The target was bacterial 2-hydroxymuconate tautomerase: MPVIICECKVGIEASVKAELASEFTKAIREIILSPLDLISVVFHESTSENTYRSGEPTSETLLFCHIRDGRSDGAILSLAKKVSLIWSTSTGQPEDEVEVLVTQYPAKFVVRDGERLPEAPRV

The starting binder was an antibody Fv: VH: QVQLVQSGAEVKKPGASVKVSCKAFGYTFTDYFIHWVRQAPGQGLEWVGWIYPGDGNTRYAQKFQGRVTMTRDTSISTAYMELSRLRSDDTAVYYCARQDVKKSIYLDSWGQGTMVTVSS VL: DIQMTQSPSSVSASVGDRVTIACQASQYIENKLNWYQQRPGKAPQLLIYKASTLQSGVPSRFSGSGSGTDFTLTINSLQPEDFATYYCQQNDFYPLTFGGGTKLEIK

A model of the two together, with the target as the first chain:
């Protein structure tokens, strides 16, 4: 953790997913100082009938950033804005179809390799 | 005033390459995708691809993949499209057009077009 | 690829007439449909985006409607300067695709 989960429409080429994963990883490392080996990116592609906005089917994208507690509001906002831009410039989907959410977790409730994670770097 | 100004007409032989330029005026070049769209004589419009000038990222229509290269020079606000291994059916007017990165995909300003003629 | 079918391929009408141009997508595209006008010898110009939103500077006699797969462009009081070819274009999926065009001729 961090983990980015992408709820997005079908049709993203594997090379574009690789670029997204690389650019998201760089952004997380640079903005919130996460170690590279803790960063995961997951793609959940679906057809438009599986996503609704205002009660209508849509191909809008929802990006969920799961991070540990301990970062400033400014760093979190910077990350959310950067994630939105990366998605748009890699996929060609305009930012007005992209929404980014950031959810924070106490580090003691995150387990990897059977152990609790340390506190996140302060930013 | 927003303006896209393209390079002049080109005449090429089959197998050659052409590079068309598109210079942007009156807006922040890195806020917009640059799309390329072509139109064969008497025919409709065909999307070739786009470039994002901010990082140089590109996307091409599959039919042009391997023959088209889009580049940019942000210091002079100019986008380029290079098409290689030209064939007679590549004869067309090539347009650049811009699309706001933040907004829905619509081409709100177009260059004047560049005629590329491929003939023996 | 999404096919865009325009009808009619050409239409001849008089000044002051109401003209309607149809565009059909081969699959659901929400409201992600644009209309462009191309006058002879000129680059295309954006008229309408998101199916029904007029671009700045476009006369109010132009209107767009529809969603899903079926879309229309309407010119409510045809003017001599409206002599042009009109293209619809979908932007829901890549590659971006255009309709075959509708040539509007003024009698």
């Amino acid at each position: 953790m961090p983990v980015i989960i992408c709820e997005c429409k079908v049709g993203i080429e594997a090379s574009v997913k690789a670029e997204l994963a690389s650019e998201f990883t760089k952004a997380i490392r640079e903005i919130i100082l996460s170690p590279l080996d803790l960063i995961s990116v997951v793609f959940h592609e679906s057809t438009s009938e599986n996503t609704y906005r205002s009660g209508e089917p849509t191909s809008e994208t929802l990006l969920f950033c799961h991070i540990r507690d301990g970062r400033s509001d400014g760093a979190i906002l910077s990350l959310a804005k950067k994630v939105s831009l990366i998605w748009s410039t890699s996929t060609g989907q305009p930012e007005d179809e992209v929404e980014v959410l950031v959810t924070q977790y106490p580090a003691k409730f995150v387990v990897r390799d059977g152990e609790r994670l340390p506190e996140a770097p302060r930013v | 005033q927003v303006q896209l100004v393209q390079s002049g007409a080109e005449v090429k032989k089959p197998g050659a390459s052409v590079k068309v330029s598109c210079k942007a005026f009156g807006y922040t070049f890195t806020d917009y995708f640059i799309h390329w769209v072509r139109q064969a004589p008497g025919q409709g419009l065909e999307w070739v691809g786009w470039i994002y000038p901010g990082d140089g990222n590109t996307r091409y229509a599959q039919k042009f993949q391997g023959r088209v290269t889009m580049t940019r020079d942000t210091s002079i606000s100019t986008a380029y499209m290079e098409l290689s291994r030209l064939r007679s059916d590549d004869t067309a007017v090539y347009y650049c057009a811009r699309q706001d990165v933040k907004k829905s995909i619509y081409l709100d300003s177009w260059g004047q077009g560049t005629m590329v003629t491929v003939s023996s | 690829d999404i096919q865009m079918t325009q009808s009619p391929s050409s239409v001849s009408a008089s000044v002051g007439d109401r003209v309607t141009i149809a565009c059909q997508a081969s699959q659901y595209i929400e409201n992600k449909l644009n209309w462009y006008q191309q006058r002879p010898g000129k680059a295309p110009q954006l008229l309408i985006y998101k199916a029904s939103t007029l671009q700045s500077g476009v006369p109010s006699r132009f209107s767009g409607s529809g969603s899903g797969t079926d879309f229309t462009l309407t010119i409510n009081s045809l003017q001599p300067e409206d002599f042009a070819t009109y293209y619809c274009q979908q932007n829901d999926f890549y590659p971006l695709t255009f309709g075959g065009g509708t040539k509007l001729e003024i009698k």

The site centered on target residues Leu85 to Glu97, where a helix runs into a loop ending in three acidic side chains. It also included target Lys9, Glu19 and the loop from Glu56 to Ser59. Numbering is sequential along each chain rather than following an antibody scheme. All structures were modeled, so every effect on binding is a prediction, not a measurement.

## Round 1: light-chain K50E

Predicted binding was weaker with light-chain K50E than in the starting design. In CDR-L2, Lys50 had formed a salt bridge with target Asp96, whereas glutamate placed a negative charge beside it. Repulsion from this acidic loop probably contributed.

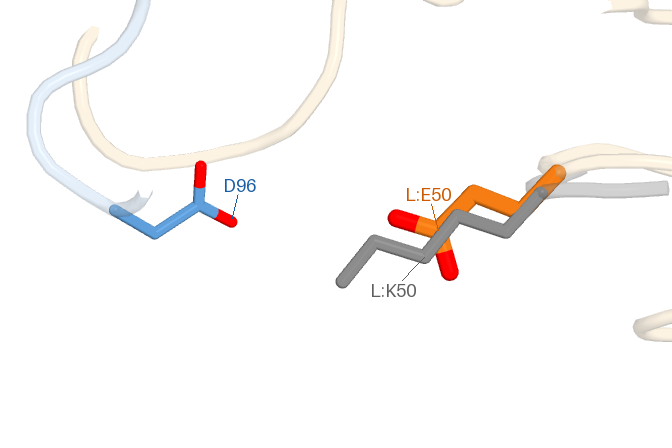
Light-chain K50E beside target Asp96, with the old side chain gray, the new one orange and the target blue. The close-ups each come from a single predicted structure, whose polar contacts are dashed; the text counts only contacts that most of the models share.

## Round 2: heavy-chain Y52R

Heavy-chain Y52R sharply decreased predicted affinity. Tyr52 in CDR-H2 had rested against Thr89 of the target helix, and the variant could not be placed reliably. A charged side chain may suit this packing position poorly.

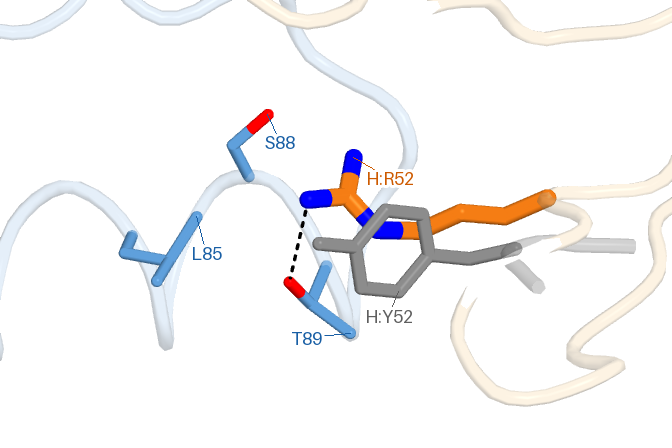
Heavy-chain Y52R with target Leu85, Ser88 and Thr89.

## Round 3: light-chain D92E

Light-chain D92E came out behind in the prediction. Like aspartate, glutamate at this CDR-L3 position made a salt bridge and backbone hydrogen bond to target Lys9, and a hydrogen bond to target Ser59. However, light-chain Tyr94 lost its packing against target Gly92, suggesting that the longer side chain disturbed the loop's fit.

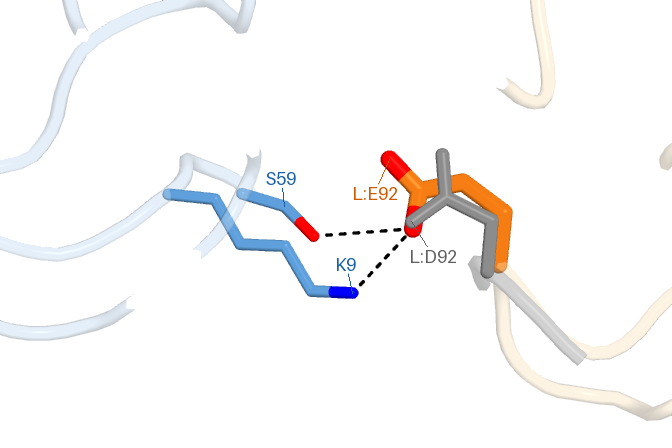
Light-chain D92E with target Lys9 and Ser59.

## Round 4: light-chain N91G

Light-chain N91G gave a better predicted binder, which became the working design. Neither residue at this CDR-L3 position contacted the target consistently. Elsewhere, light-chain Tyr28 gained a hydrogen bond to the backbone of target Pro57, while light-chain Lys50 lost its salt bridge. The benefit was presumably indirect, perhaps arising from glycine's backbone freedom.

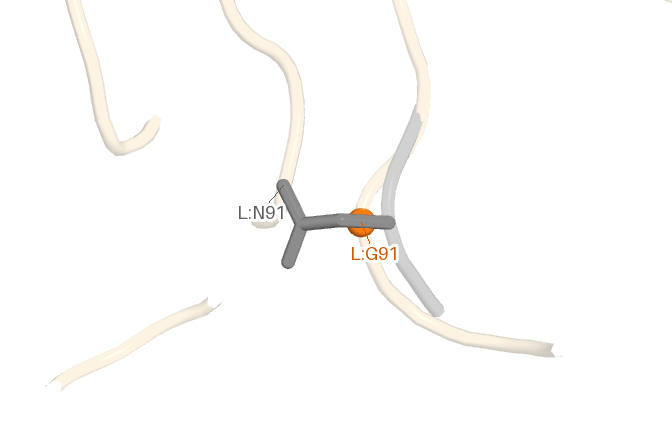
Light-chain N91G, with no target residue near enough to be drawn.

## Round 5: heavy-chain N57H

With heavy-chain N57H, predicted affinity decreased relative to the working design. Asn57 in CDR-H2 had hydrogen-bonded to both Glu19 and the Thr89 backbone on the target. Histidine kept the bond to Glu19 and packed against it, but lost the backbone link, a plausible cause of the decline. The new hydrogen bond from light-chain Tyr28 also disappeared.

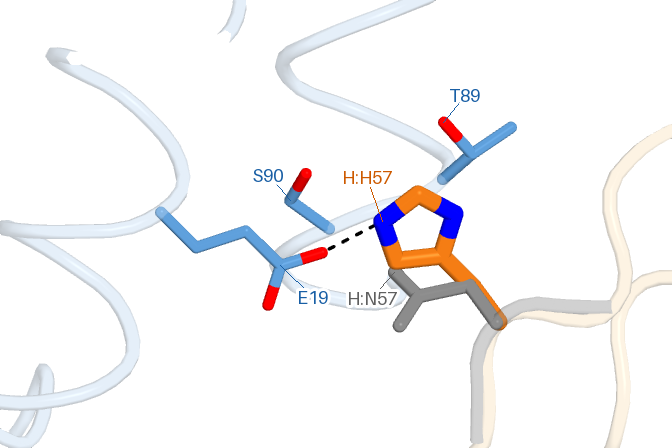
Heavy-chain N57H with target Glu19, Thr89 and Ser90.

## Round 6: heavy-chain Y52M

Predicted binding was stronger with heavy-chain Y52M, and the replacement was kept. Methionine preserved the packing against target Thr89. Heavy-chain Trp50 gained contact with target Thr91, and heavy-chain Asp55 a hydrogen bond to Thr89, so a flexible, uncharged side chain may have let CDR-H2 settle against the helix. In the light chain, Tyr28 lost its hydrogen bond, Asp92 lost its salt bridge to target Lys9, and Lys32 no longer lay near that lysine's like charge.

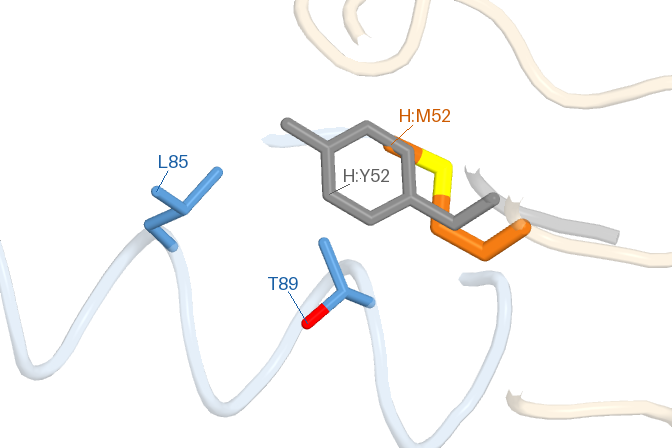
Heavy-chain Y52M with target Leu85 and Thr89.

## Round 7: light-chain F93D

The light-chain F93D variant was a poorer predicted binder. Phe93 in CDR-L3 had lain against target Lys9, and aspartate formed a salt bridge there instead. Light-chain Lys32 also stopped packing against target Glu97. The new charge pair apparently did not make up for the lost packing.

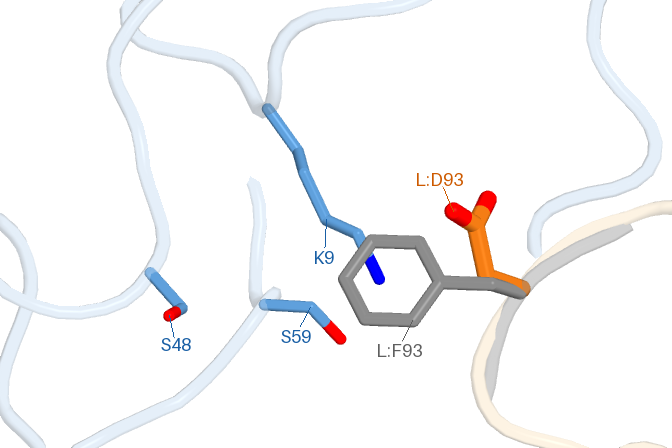
Light-chain F93D with target Lys9, Ser48 and Ser59.

## Round 8: heavy-chain K102I

Heavy-chain K102I fell far behind in the prediction. This CDR-H3 position kept its backbone-to-backbone hydrogen bond with target Asp96, and isoleucine added packing and a similar bond with Glu95. Heavy-chain Val101 gained a hydrogen bond to target Ser88, but heavy-chain Asp55 approached the like-charged target Glu19, and light-chain Glu30 lost its bond to the target Ser59 backbone. Although Lys102 no longer formed a salt bridge in the working design, its charge probably complemented the acidic loop.

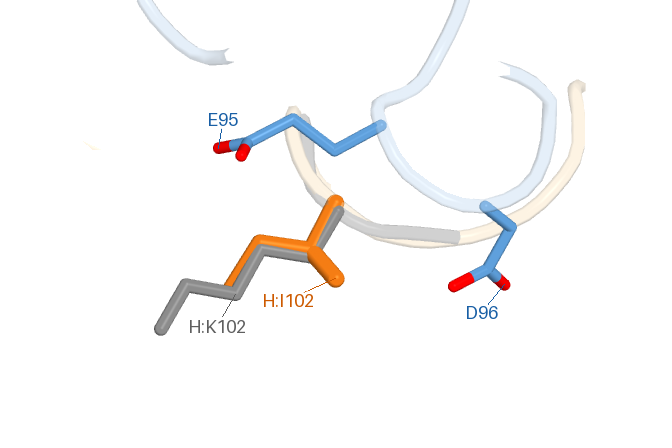
Heavy-chain K102I with target Glu95 and Asp96.

## Round 9: heavy-chain F33Y

Heavy-chain F33Y made predicted binding much weaker. Phe33 in CDR-H1 had packed against target Thr89 and Gly92, and no dependable binding arrangement emerged with tyrosine. The end of the helix may leave no room for an added hydroxyl.

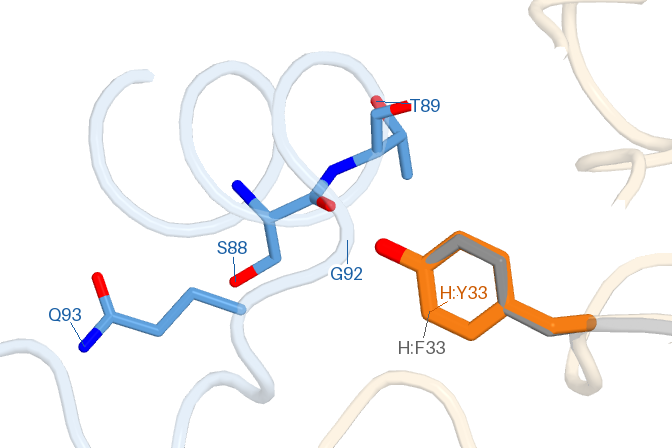
Heavy-chain F33Y laid onto the earlier design's pose, with target Ser88, Thr89, Gly92 and Gln93.

## Round 10: light-chain Y94F

Light-chain Y94F left predicted affinity essentially unchanged and was not carried forward. The CDR-L3 ring still rested on target Gly92, but the hydrogen bond to that residue's backbone was gone. The hydroxyl therefore seemed to contribute little.

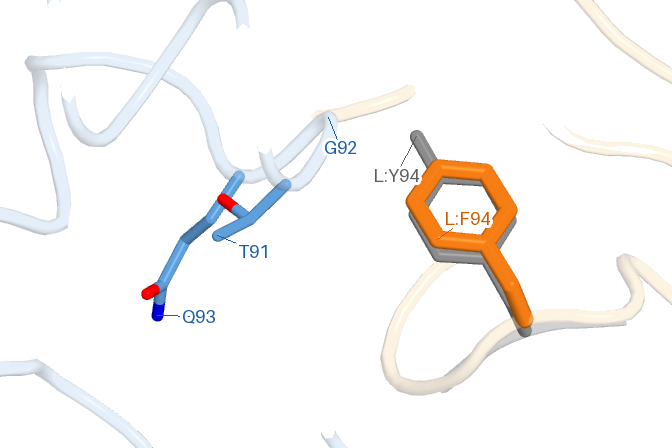
Light-chain Y94F with target Thr91, Gly92 and Gln93.

## Round 11: heavy-chain D55N

Predicted affinity increased with heavy-chain D55N, which joined the working design. Both residues hydrogen-bonded from CDR-H2 to target Thr89, so the contacts alone did not explain the gain. The neutral amide may have eased repulsion from target Glu19, which lay near heavy-chain Asp55 in some earlier models.

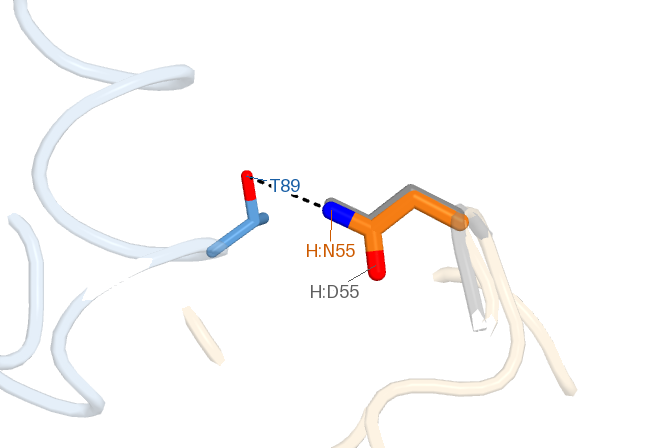
Heavy-chain D55N with target Thr89.

## Round 12: heavy-chain K102N

Heavy-chain K102N came out behind the updated working design in the prediction. The backbone hydrogen bond with target Asp96 persisted, and no contact change accounted for the result. As with isoleucine, losing positive charge near the acidic loop was a likely cause.

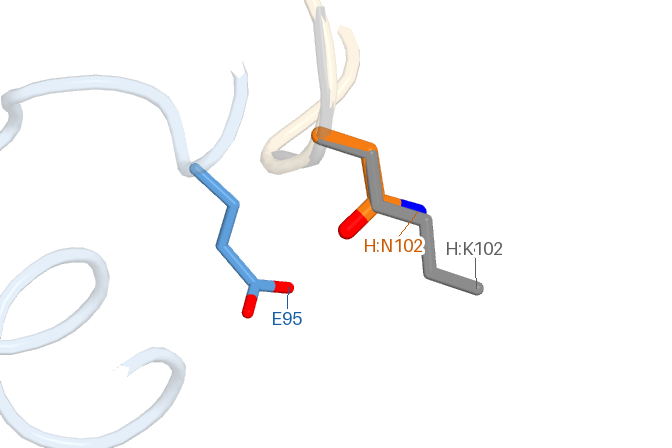
Heavy-chain K102N with target Glu95.

## Round 13: heavy-chain F33A

Heavy-chain F33A produced a far poorer predicted binder. Phenylalanine had covered target Gly92, whereas alanine made no lasting contact. Heavy-chain Val101 gained a backbone hydrogen bond to target Ser88, which apparently could not offset the missing ring.

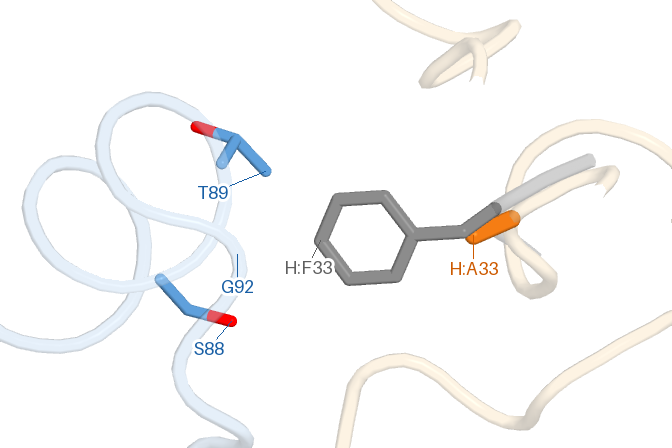
Heavy-chain F33A with target Ser88, Thr89 and Gly92.

## Round 14: heavy-chain F33N

With heavy-chain F33N, predicted affinity decreased steeply. The modeled complex was too uncertain to assign new contacts. A small polar amide was probably a poor substitute for the nonpolar ring against target Gly92.

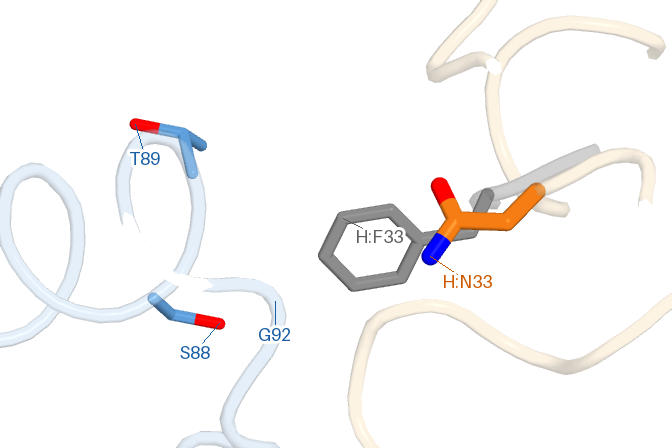
Heavy-chain F33N with target Ser88, Thr89 and Gly92.

## Final design and target preferences

The best design combined light-chain N91G with heavy-chain Y52M+D55N and was a far better predicted binder than the start: VH: QVQLVQSGAEVKKPGASVKVSCKAFGYTFTDYFIHWVRQAPGQGLEWVGWIMPGNGNTRYAQKFQGRVTMTRDTSISTAYMELSRLRSDDTAVYYCARQDVKKSIYLDSWGQGTMVTVSS VL: DIQMTQSPSSVSASVGDRVTIACQASQYIENKLNWYQQRPGKAPQLLIYKASTLQSGVPSRFSGSGSGTDFTLTINSLQPEDFATYYCQQGDFYPLTFGGGTKLEIK

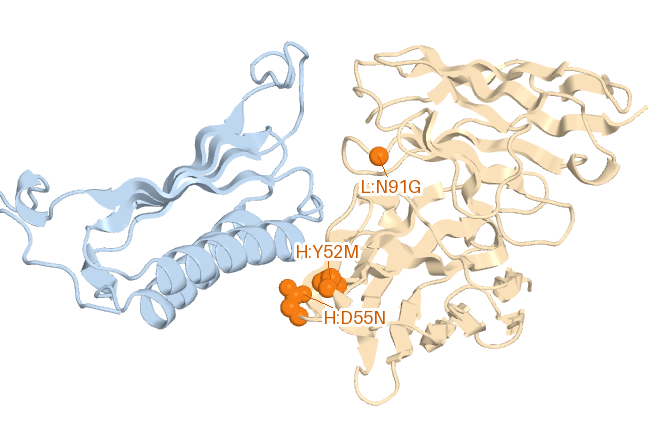
The final complex, with the target pale blue, the binder pale orange and side chains that differ from the start as orange spheres.

Around the end of the target helix, the predictions favored uncharged heavy-chain residues: Phe33, Trp50 and a flexible Met52 for packing, and asparagines at 55 and 57 for hydrogen bonds. At the acidic loop, they favored a positive side chain at heavy-chain 102, alongside backbone bonds from CDR-H3 and packing of heavy-chain Ile105 against target Pro94.

In the light chain, the predictions favored glycine at 91, the shorter acid at 92 and phenylalanine at 93, with either tyrosine or phenylalanine at 94. Light-chain Tyr28, Glu30 and Lys32 held the target's Pro57 to Ser59 stretch, although they were never varied.

The changes to avoid were an acid at light-chain 50 or 93 and, in the heavy chain, histidine at 57, arginine at 52, loss of charge at 102, and a smaller or more polar residue in place of Phe33.